Biochemist: The target is alpha-galactosidase A from Sordariomycetes.

Target sequence: MDLEILNQEIDDDEAAYRVRVVRRVHYLTISRKPTAVLDIDTLCRPYLLIPKLPPFPDGNWTKMRISQAANGETEHVLSWDPLDGIHSLWHPRQVDVLSLKRTADHKARVKEVQFDGRILLSKVAIFEWWIPRLQRETEFYERISKDHCLGSGSVAPTFLGHIMEQERCVGFLLEKIDGRHPLLDDHPACEAALRKLHCIGWVHGDVNICNFLVHQSTGHVKLIDFEYAEPFEETKAQLELQKLKDEFSQMTER

Starting minibinder: RPRLRYEAYYDGDDPIAVPIDLDTGDKKIYPLPDDVDPHDVEQYVVHNGKVLLLDARGDIVYTVEL

Folding the sequences together gives this model.
């Protein structure tokens, strides 16, 4: 019955909201230019915002835009345009986004969720402008799953299924790696993991300390965040190996 | 539509914020004051060229200048 603001992203031009009504999700944009319809304090706080919204009509509309009309009055417009989604539905498991139970109050594209008695990671675009990045990462996982010349251990988390919002794919489930970010002594293991990725035909494209996880119990290193992964190319591979070296050198200077 | 995303977490004992450029993927590490708990940061807002790191209620935890 009630509206719930699931997510928000606000900049100087507009405030965007992902809104749940019972079992449906609608997308709301409130213009901030040329004239702000609501002040920033209201836009940031769902409990202040929700009472000021127009009624949400029943139906399959996807987007509402609220703006100030030329006469200075607030107006809103509905759209039935389909929302962009991830097109690479290659894994047999599909899970409804609203069925995932969050284990924390944090709201981000990556969340810990409980599914099938386990704690997993969900990665969800949230808004349409994130879809291209998750599309690329979904394709990466598809390619390495088909390319099972992998005699070596996995360099990436296990892909566990697609996440669906109504009729569109919006993300995926991953194995949660029980690990920590690298320390100085982990440099050789991180390099070995990166070289394993190169050997199976890919460059990471976004090498930094935050994208390596050292498994707590085994010391095995996995890479994460493949939004920029590309087919292997020797120059790019050498550049990111140097980037890794530079990252660990900066730790030494600390 | 926002061009930056912020993550906030502890790097060891040091609280940090990490803006990520959505178009390039570039990341930069900004140290946060020791009295700022990154676990309190639920979201971010761009306002007047600055990034407001907010808690779940929408209250400002810290402000990062771009």
């Amino acid at each position: 019955m009630d509206l719930e603001i699931l997510n928000q992203e606000i900049d100087d031009d507009e405030a965007a909201y992902r809104v749940r009504v019972v079992r449906r999700v609608h997308y709301l944009t409130i213009s901030r230019k040329p004239t702000a319809v609501l002040d920033i304090d209201t836009l940031c706080r769902p409990y202040l915002l929700i009472p000021k919204l127009p009624p949400f009509p029943d139906g399959n509309w996807t987007k509402m835009r609220i703006s100030q009309a030329a006469n200075g009055e607030t107006e809103h417009v509905l759209s039935w345009d389909p929302l962009d989604g991830i097109h690479s539905l290659w894994h047999p498991r599909q899970v409804d986004v609203l069925s995932l139970k969050r284990t924390a109050d944090h709201k981000a594209r990556v969340k810990e969720v409980q599914f099938d008695g386990r704690i997993l990671l969900s990665k969800v675009a949230i808004f349409e402008w994130w879809i291209p990045r998750l599309q690329r990462e979904t394709e990466f996982y598809e390619r390495i799953s088909k390319d099972h010349c992998l005699g070596s251990g996995s360099v990436a988390p296990t892909f566990l299924g697609h996440i669906m919002e109504q009729e569109r794919c919006v993300g995926f489930l991953l194995e949660k790696i029980d690990g920590r970010h690298p320390l100085l002594d982990d440099h050789p293991a991180c390099e070995a993991a990166l070289r394993k990725l190169h050997c199976i035909g890919w460059v990471h494209g976004d090498v930094n300390i935050c994208n390596f996880l050292v498994h707590q119990s085994t010391g095995h290193v996995k890479l994460i965040d493949f939004e920029y992964a590309e087919p292997f190319e020797e120059t790019k591979a050498q550049l990111e190996l140097q980037k890794l070296k530079d990252e660990f050198s900066q730790m030494t200077e600390r | 539509r926002p061009r930056l995303r912020y993550e906030a977490y502890y790097d060891g004992d040091d609280p940090i914020a990490v803006p990520i450029d959505l178009d390039t993927g570039d990341k930069k590490i900004y140290p946060l004051p020791d009295d700022v708990d990154p676990h309190d940061v639920e979201q971010y807002v761009v306002h007047n060229g600055k990034v407001l790191l907010l808690d779940a209620r929408g209250d400002i935890v810290y402000t990062v200048e771009l």

Structural biologist: All structures and changes in binding here come from prediction, not measurement.

Biochemist: What does V45E do in the binder's fourth strand?

Structural biologist: Predicted affinity is far lower. V45 rests against the target's I10 and C44, whereas the mutant cannot be placed reliably on the target. A charge probably suits this nonpolar patch poorly. The starting design remains our baseline.

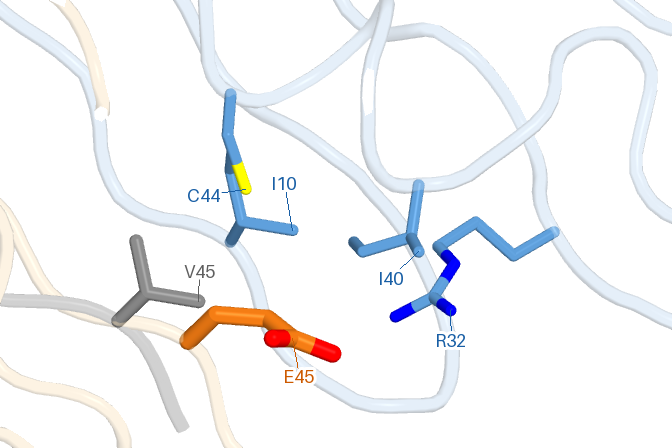
V45E near target I10, R32, I40 and C44, with the old side chain gray, the new one orange and target residues blue. Only one of the repeated predictions is pictured each time, with dashes for its possible hydrogen bonds; a bond that most other predictions lack is treated as absent in the text.

Biochemist: And N48R, in the loop after that strand?

Structural biologist: The substitution is predicted to be harmless, without helping. Either residue hydrogen-bonds to target D12 through its backbone, which may be why the side chain matters little.

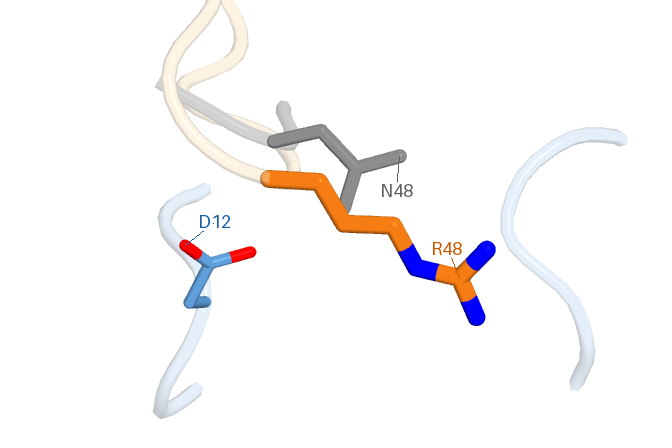
N48R beside target D12.

Biochemist: What about R1W, at the binder's tip?

Structural biologist: Predicted affinity is about the same. Arginine only grazes target D11, and tryptophan only grazes target D12, so little seems to be at stake.

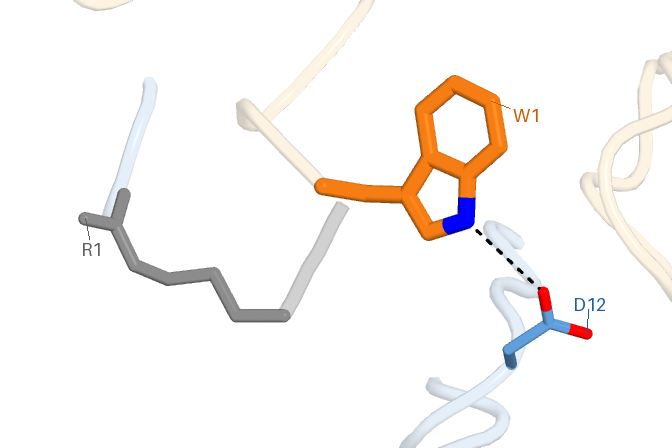
R1W near target D12, with the old binder overlaid on the new pose.

Biochemist: And P2Y next door?

Structural biologist: This mutant is expected to bind much like the baseline. Proline has no lasting contact, and tyrosine merely brushes target D11.

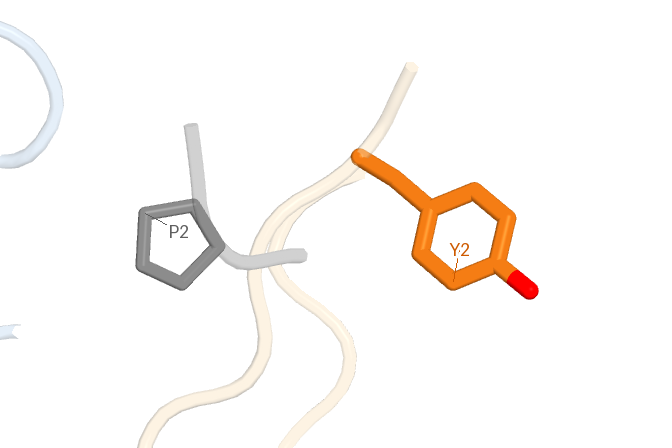
P2Y, with the old binder overlaid on the new pose.

Biochemist: How does V45A fare?

Structural biologist: It is expected to be a stronger binder and becomes the baseline. Alanine still touches target I10, though the C44 contact goes, as does a backbone hydrogen bond between binder V46 and target D12. Those losses don't explain a gain, but a small nonpolar group may fit here more easily than valine or glutamate.

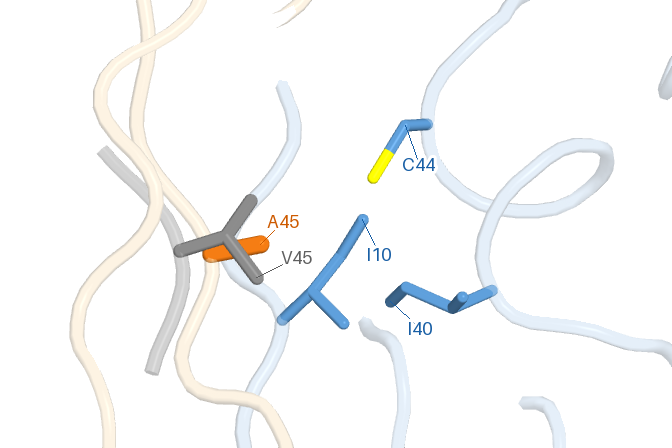
V45A among target I10, I40 and C44.

Biochemist: What happens with D21N in the second strand?

Structural biologist: Predicted affinity hardly moves. The backbone of D21 hydrogen-bonds to target R133, while asparagine holds no steady contact, suggesting that this bond contributes little.

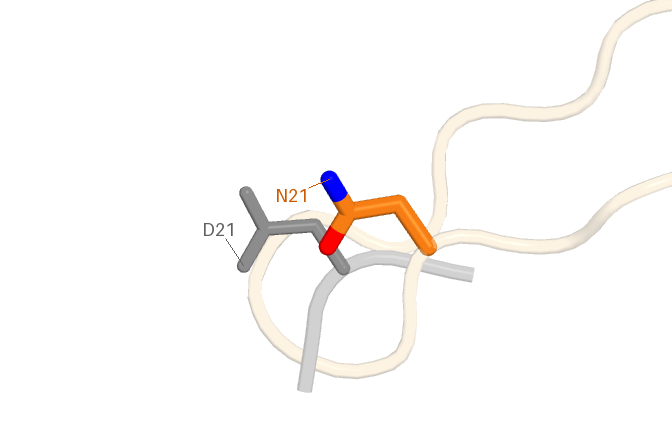
D21N, with no target residue near enough to draw.

Biochemist: And K27F in the third strand?

Structural biologist: It is predicted to be harmless. Lysine's salt bridge to target D206 disappears, and phenylalanine finds no partner. Binder R5 also leaves target W130, but binder E42 moves away from the like-charged target D105, which may offset the losses.

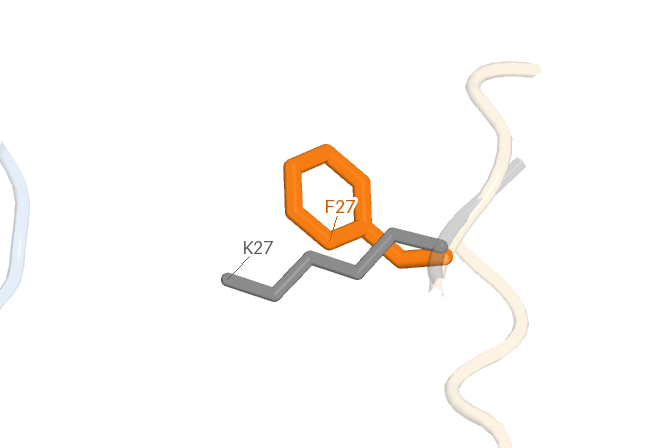
K27F, with the old binder overlaid on the new pose.

Biochemist: What does an acid do at position 48, with N48D?

Structural biologist: Predicted affinity stays level. The backbone bond to target D12 survives, although two negative charges now sit close together. As with arginine, the backbone seems to be what counts.

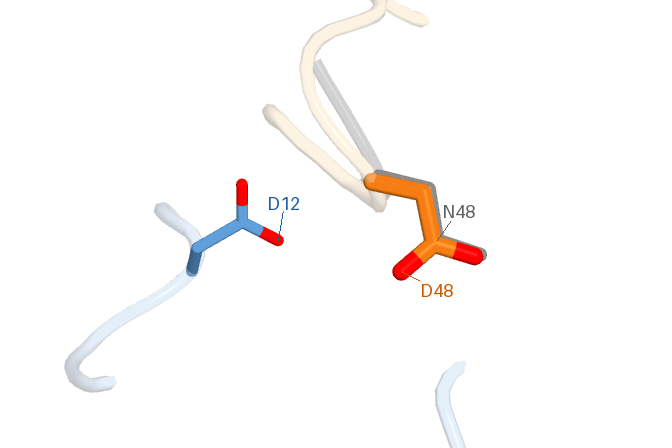
N48D beside target D12.

Biochemist: How about E7M in the first strand?

Structural biologist: The mutant is expected to be neither stronger nor weaker. In this baseline, glutamate only skims target K107, A108 and R109, and methionine makes no persistent contact.

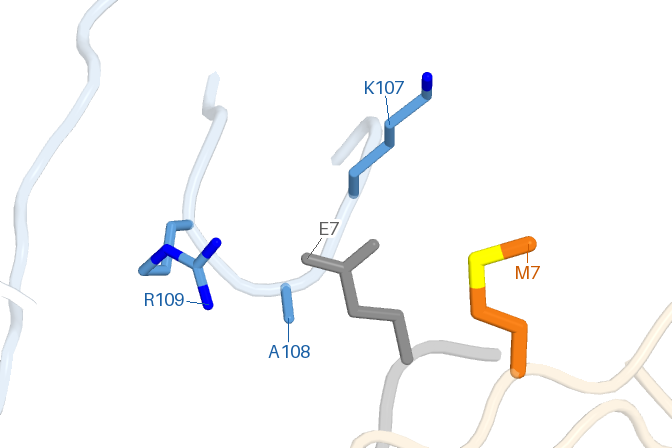
E7M near target K107, A108 and R109.

Biochemist: And P19E in the second strand?

Structural biologist: That is predicted to be helpful, so it joins V45A in the baseline. The contacts don't explain it: neither residue steadily touches the target, and binder G49 loses its backbone bond to target D12. Proline lacks the amide hydrogen used in strand pairing, so replacing it might improve the binder's own sheet.

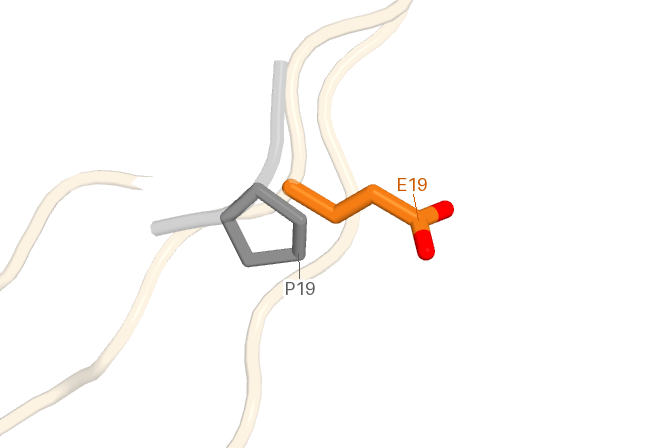
P19E, with no target residue near enough to draw.

Biochemist: What comes of G58E in the sixth strand?

Structural biologist: A much weaker binder is expected. Glycine lightly touches target C44 and R45, whereas glutamate presses against both and P46. Binder D59 loses its salt bridge to target R45, and binder R57 leaves target Y47. The added bulk probably pushes these neighbours off their partners.

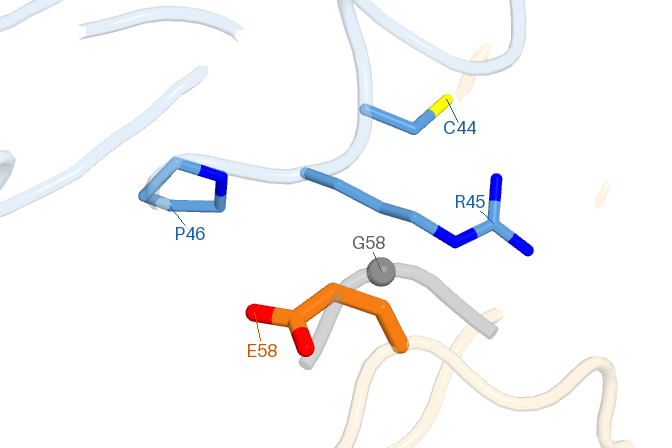
G58E with target C44, R45 and P46.

Biochemist: And the binder's loop substitution D13E?

Structural biologist: Predicted affinity is essentially unchanged. The charge is conserved, and neither acid engages the target consistently.

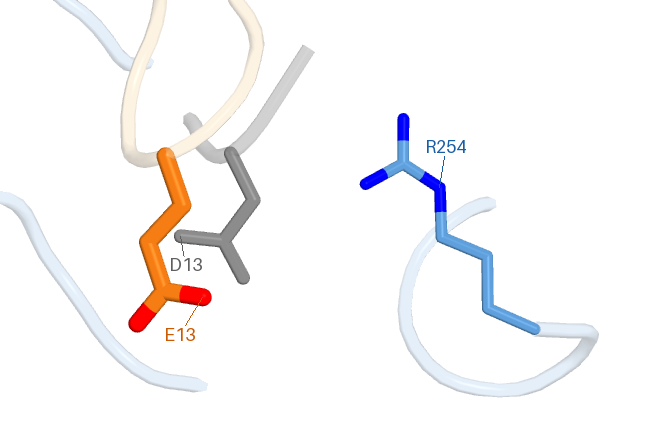
D13E with target R254.

Biochemist: What about Q43N in the fourth strand?

Structural biologist: Predicted affinity is higher, and this mutant becomes the baseline. Both amides lie against target Q8 and hydrogen-bond to it, but asparagine bonds to its backbone. Binder Y44 also gains a backbone-to-backbone bond with target I10. The shorter side chain may let the two strands pair more closely.

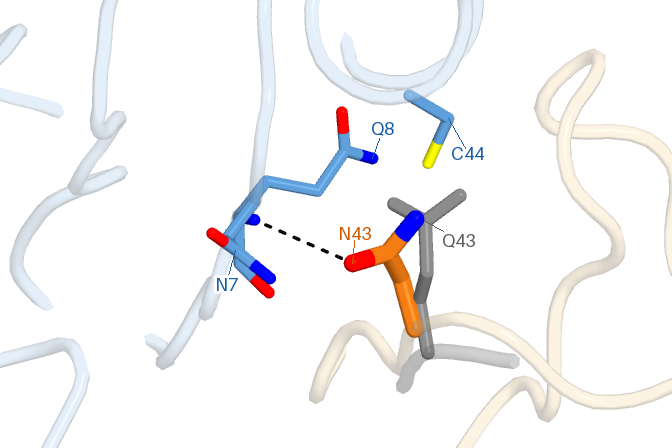
Q43N near target N7, Q8 and C44.

Biochemist: How does L22A do, in the loop after the second strand?

Structural biologist: It is predicted to be harmless, with no gain. Alanine still meets target W129 and W130, as leucine does. Binder R5 and E7 each lose a salt bridge, while binder R1 gains bridges to target D11 and E14, perhaps compensating.

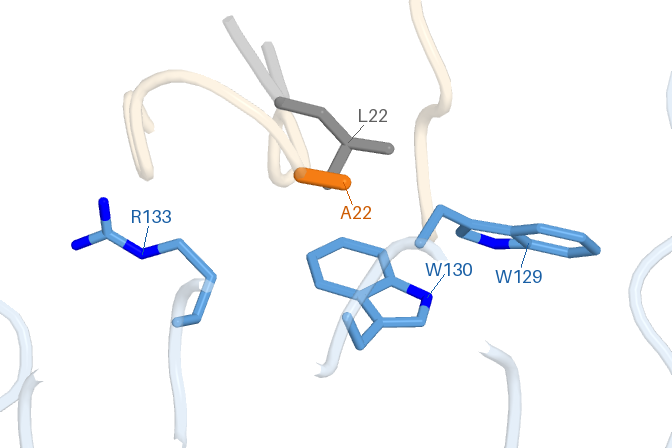
L22A beside target W129, W130 and R133.

Biochemist: And R5M in the first strand?

Structural biologist: This mutant is expected to be a weaker binder. Arginine forms salt bridges with target E9 and D11 while lying against W129 and W130. Of these, methionine keeps only W130, and binder E7 loses its bridge to target R109. The site appears to reward a positive charge as well as a long side chain.

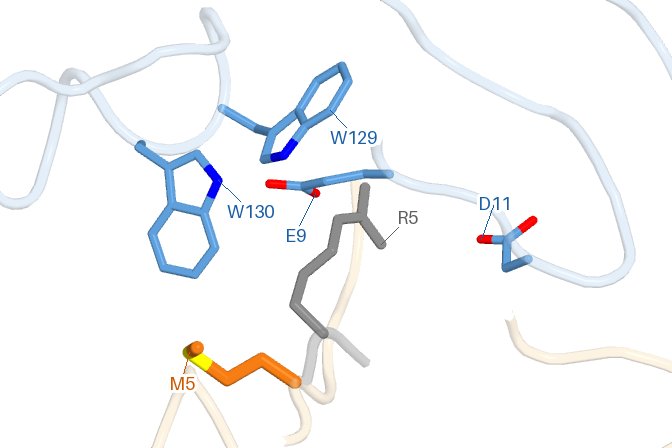
R5M with target E9, D11, W129 and W130.

Biochemist: What does Y44K do in the fourth strand?

Structural biologist: Predicted affinity is lower. Tyrosine rests on target E9 and pairs its backbone with I10, but lysine scarcely reaches either, despite being opposite in charge to E9. The aromatic residue may help hold the strand in place.

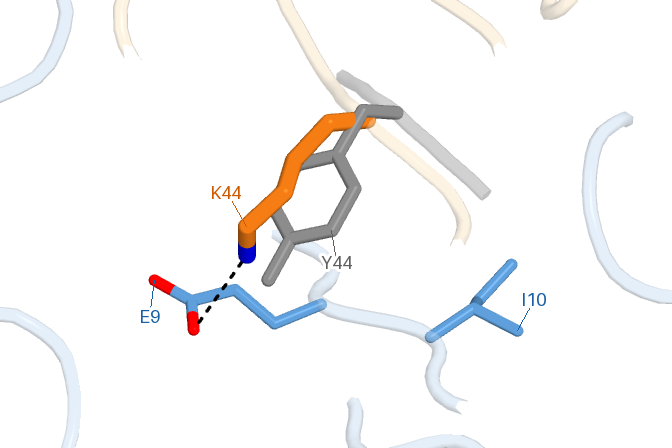
Y44K beside target E9 and I10.

Biochemist: And N43L?

Structural biologist: It is predicted to be very harmful. Leucine still touches target Q8, but its side chain cannot hydrogen-bond as asparagine and glutamine do, a likely cause. Salt bridges from binder R5 to target D11 and from binder E7 to target R109 also vanish.

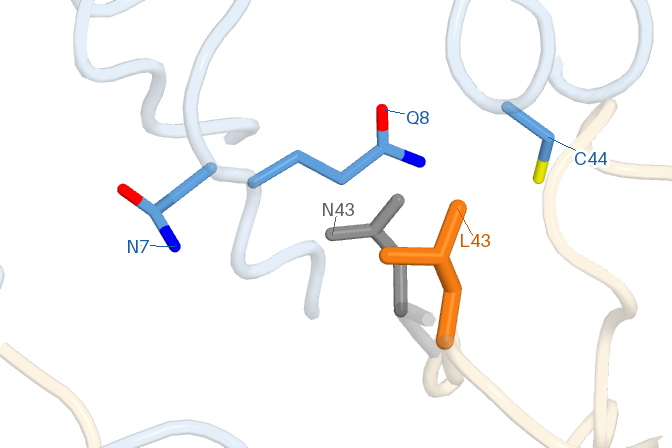
N43L near target N7, Q8 and C44.

Biochemist: Which design is best overall?

Structural biologist: The one carrying V45A, P19E and Q43N. Its predicted affinity is far higher than the starting design's, and its interface is modelled with confidence.

Final sequence: RPRLRYEAYYDGDDPIAVEIDLDTGDKKIYPLPDDVDPHDVENYAVHNGKVLLLDARGDIVYTVEL

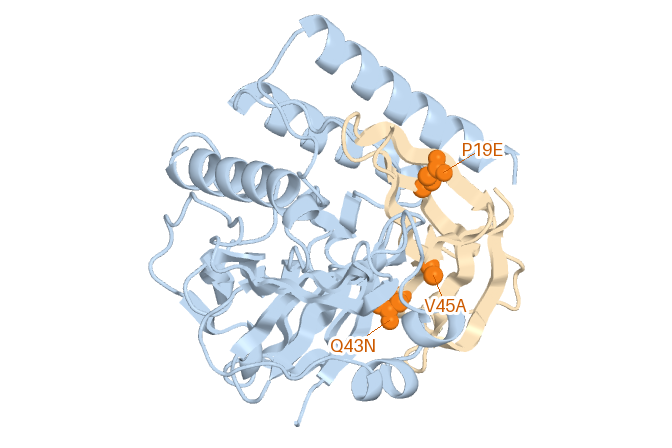
The final complex, with the target pale blue, the binder pale orange and the side chains changed by V45A, P19E and Q43N as orange spheres.

Biochemist: So what does this target want from a binder?

Structural biologist: The predictions favor a fourth strand that pairs with the target's strand around I10, using the backbones of binder Y44 and V46. They prefer a short amide at 43 to reach the backbone of target Q8, tyrosine over lysine at 44, and a small nonpolar residue at 45. Arginine at binder position 5 suits the acids and tryptophans facing it. Glycine at 58 appears to leave room for binder R57 and D59 to reach target Y47 and R45, and away from the contacts, glutamate is favored over proline at 19.

Binder positions 1, 2, 7, 13, 21, 22, 27 and 48 tolerate the substitutions tried, though none of those is kept. The predictions argue against glutamate at 45 or 58, leucine at 43, lysine at 44 and methionine at 5.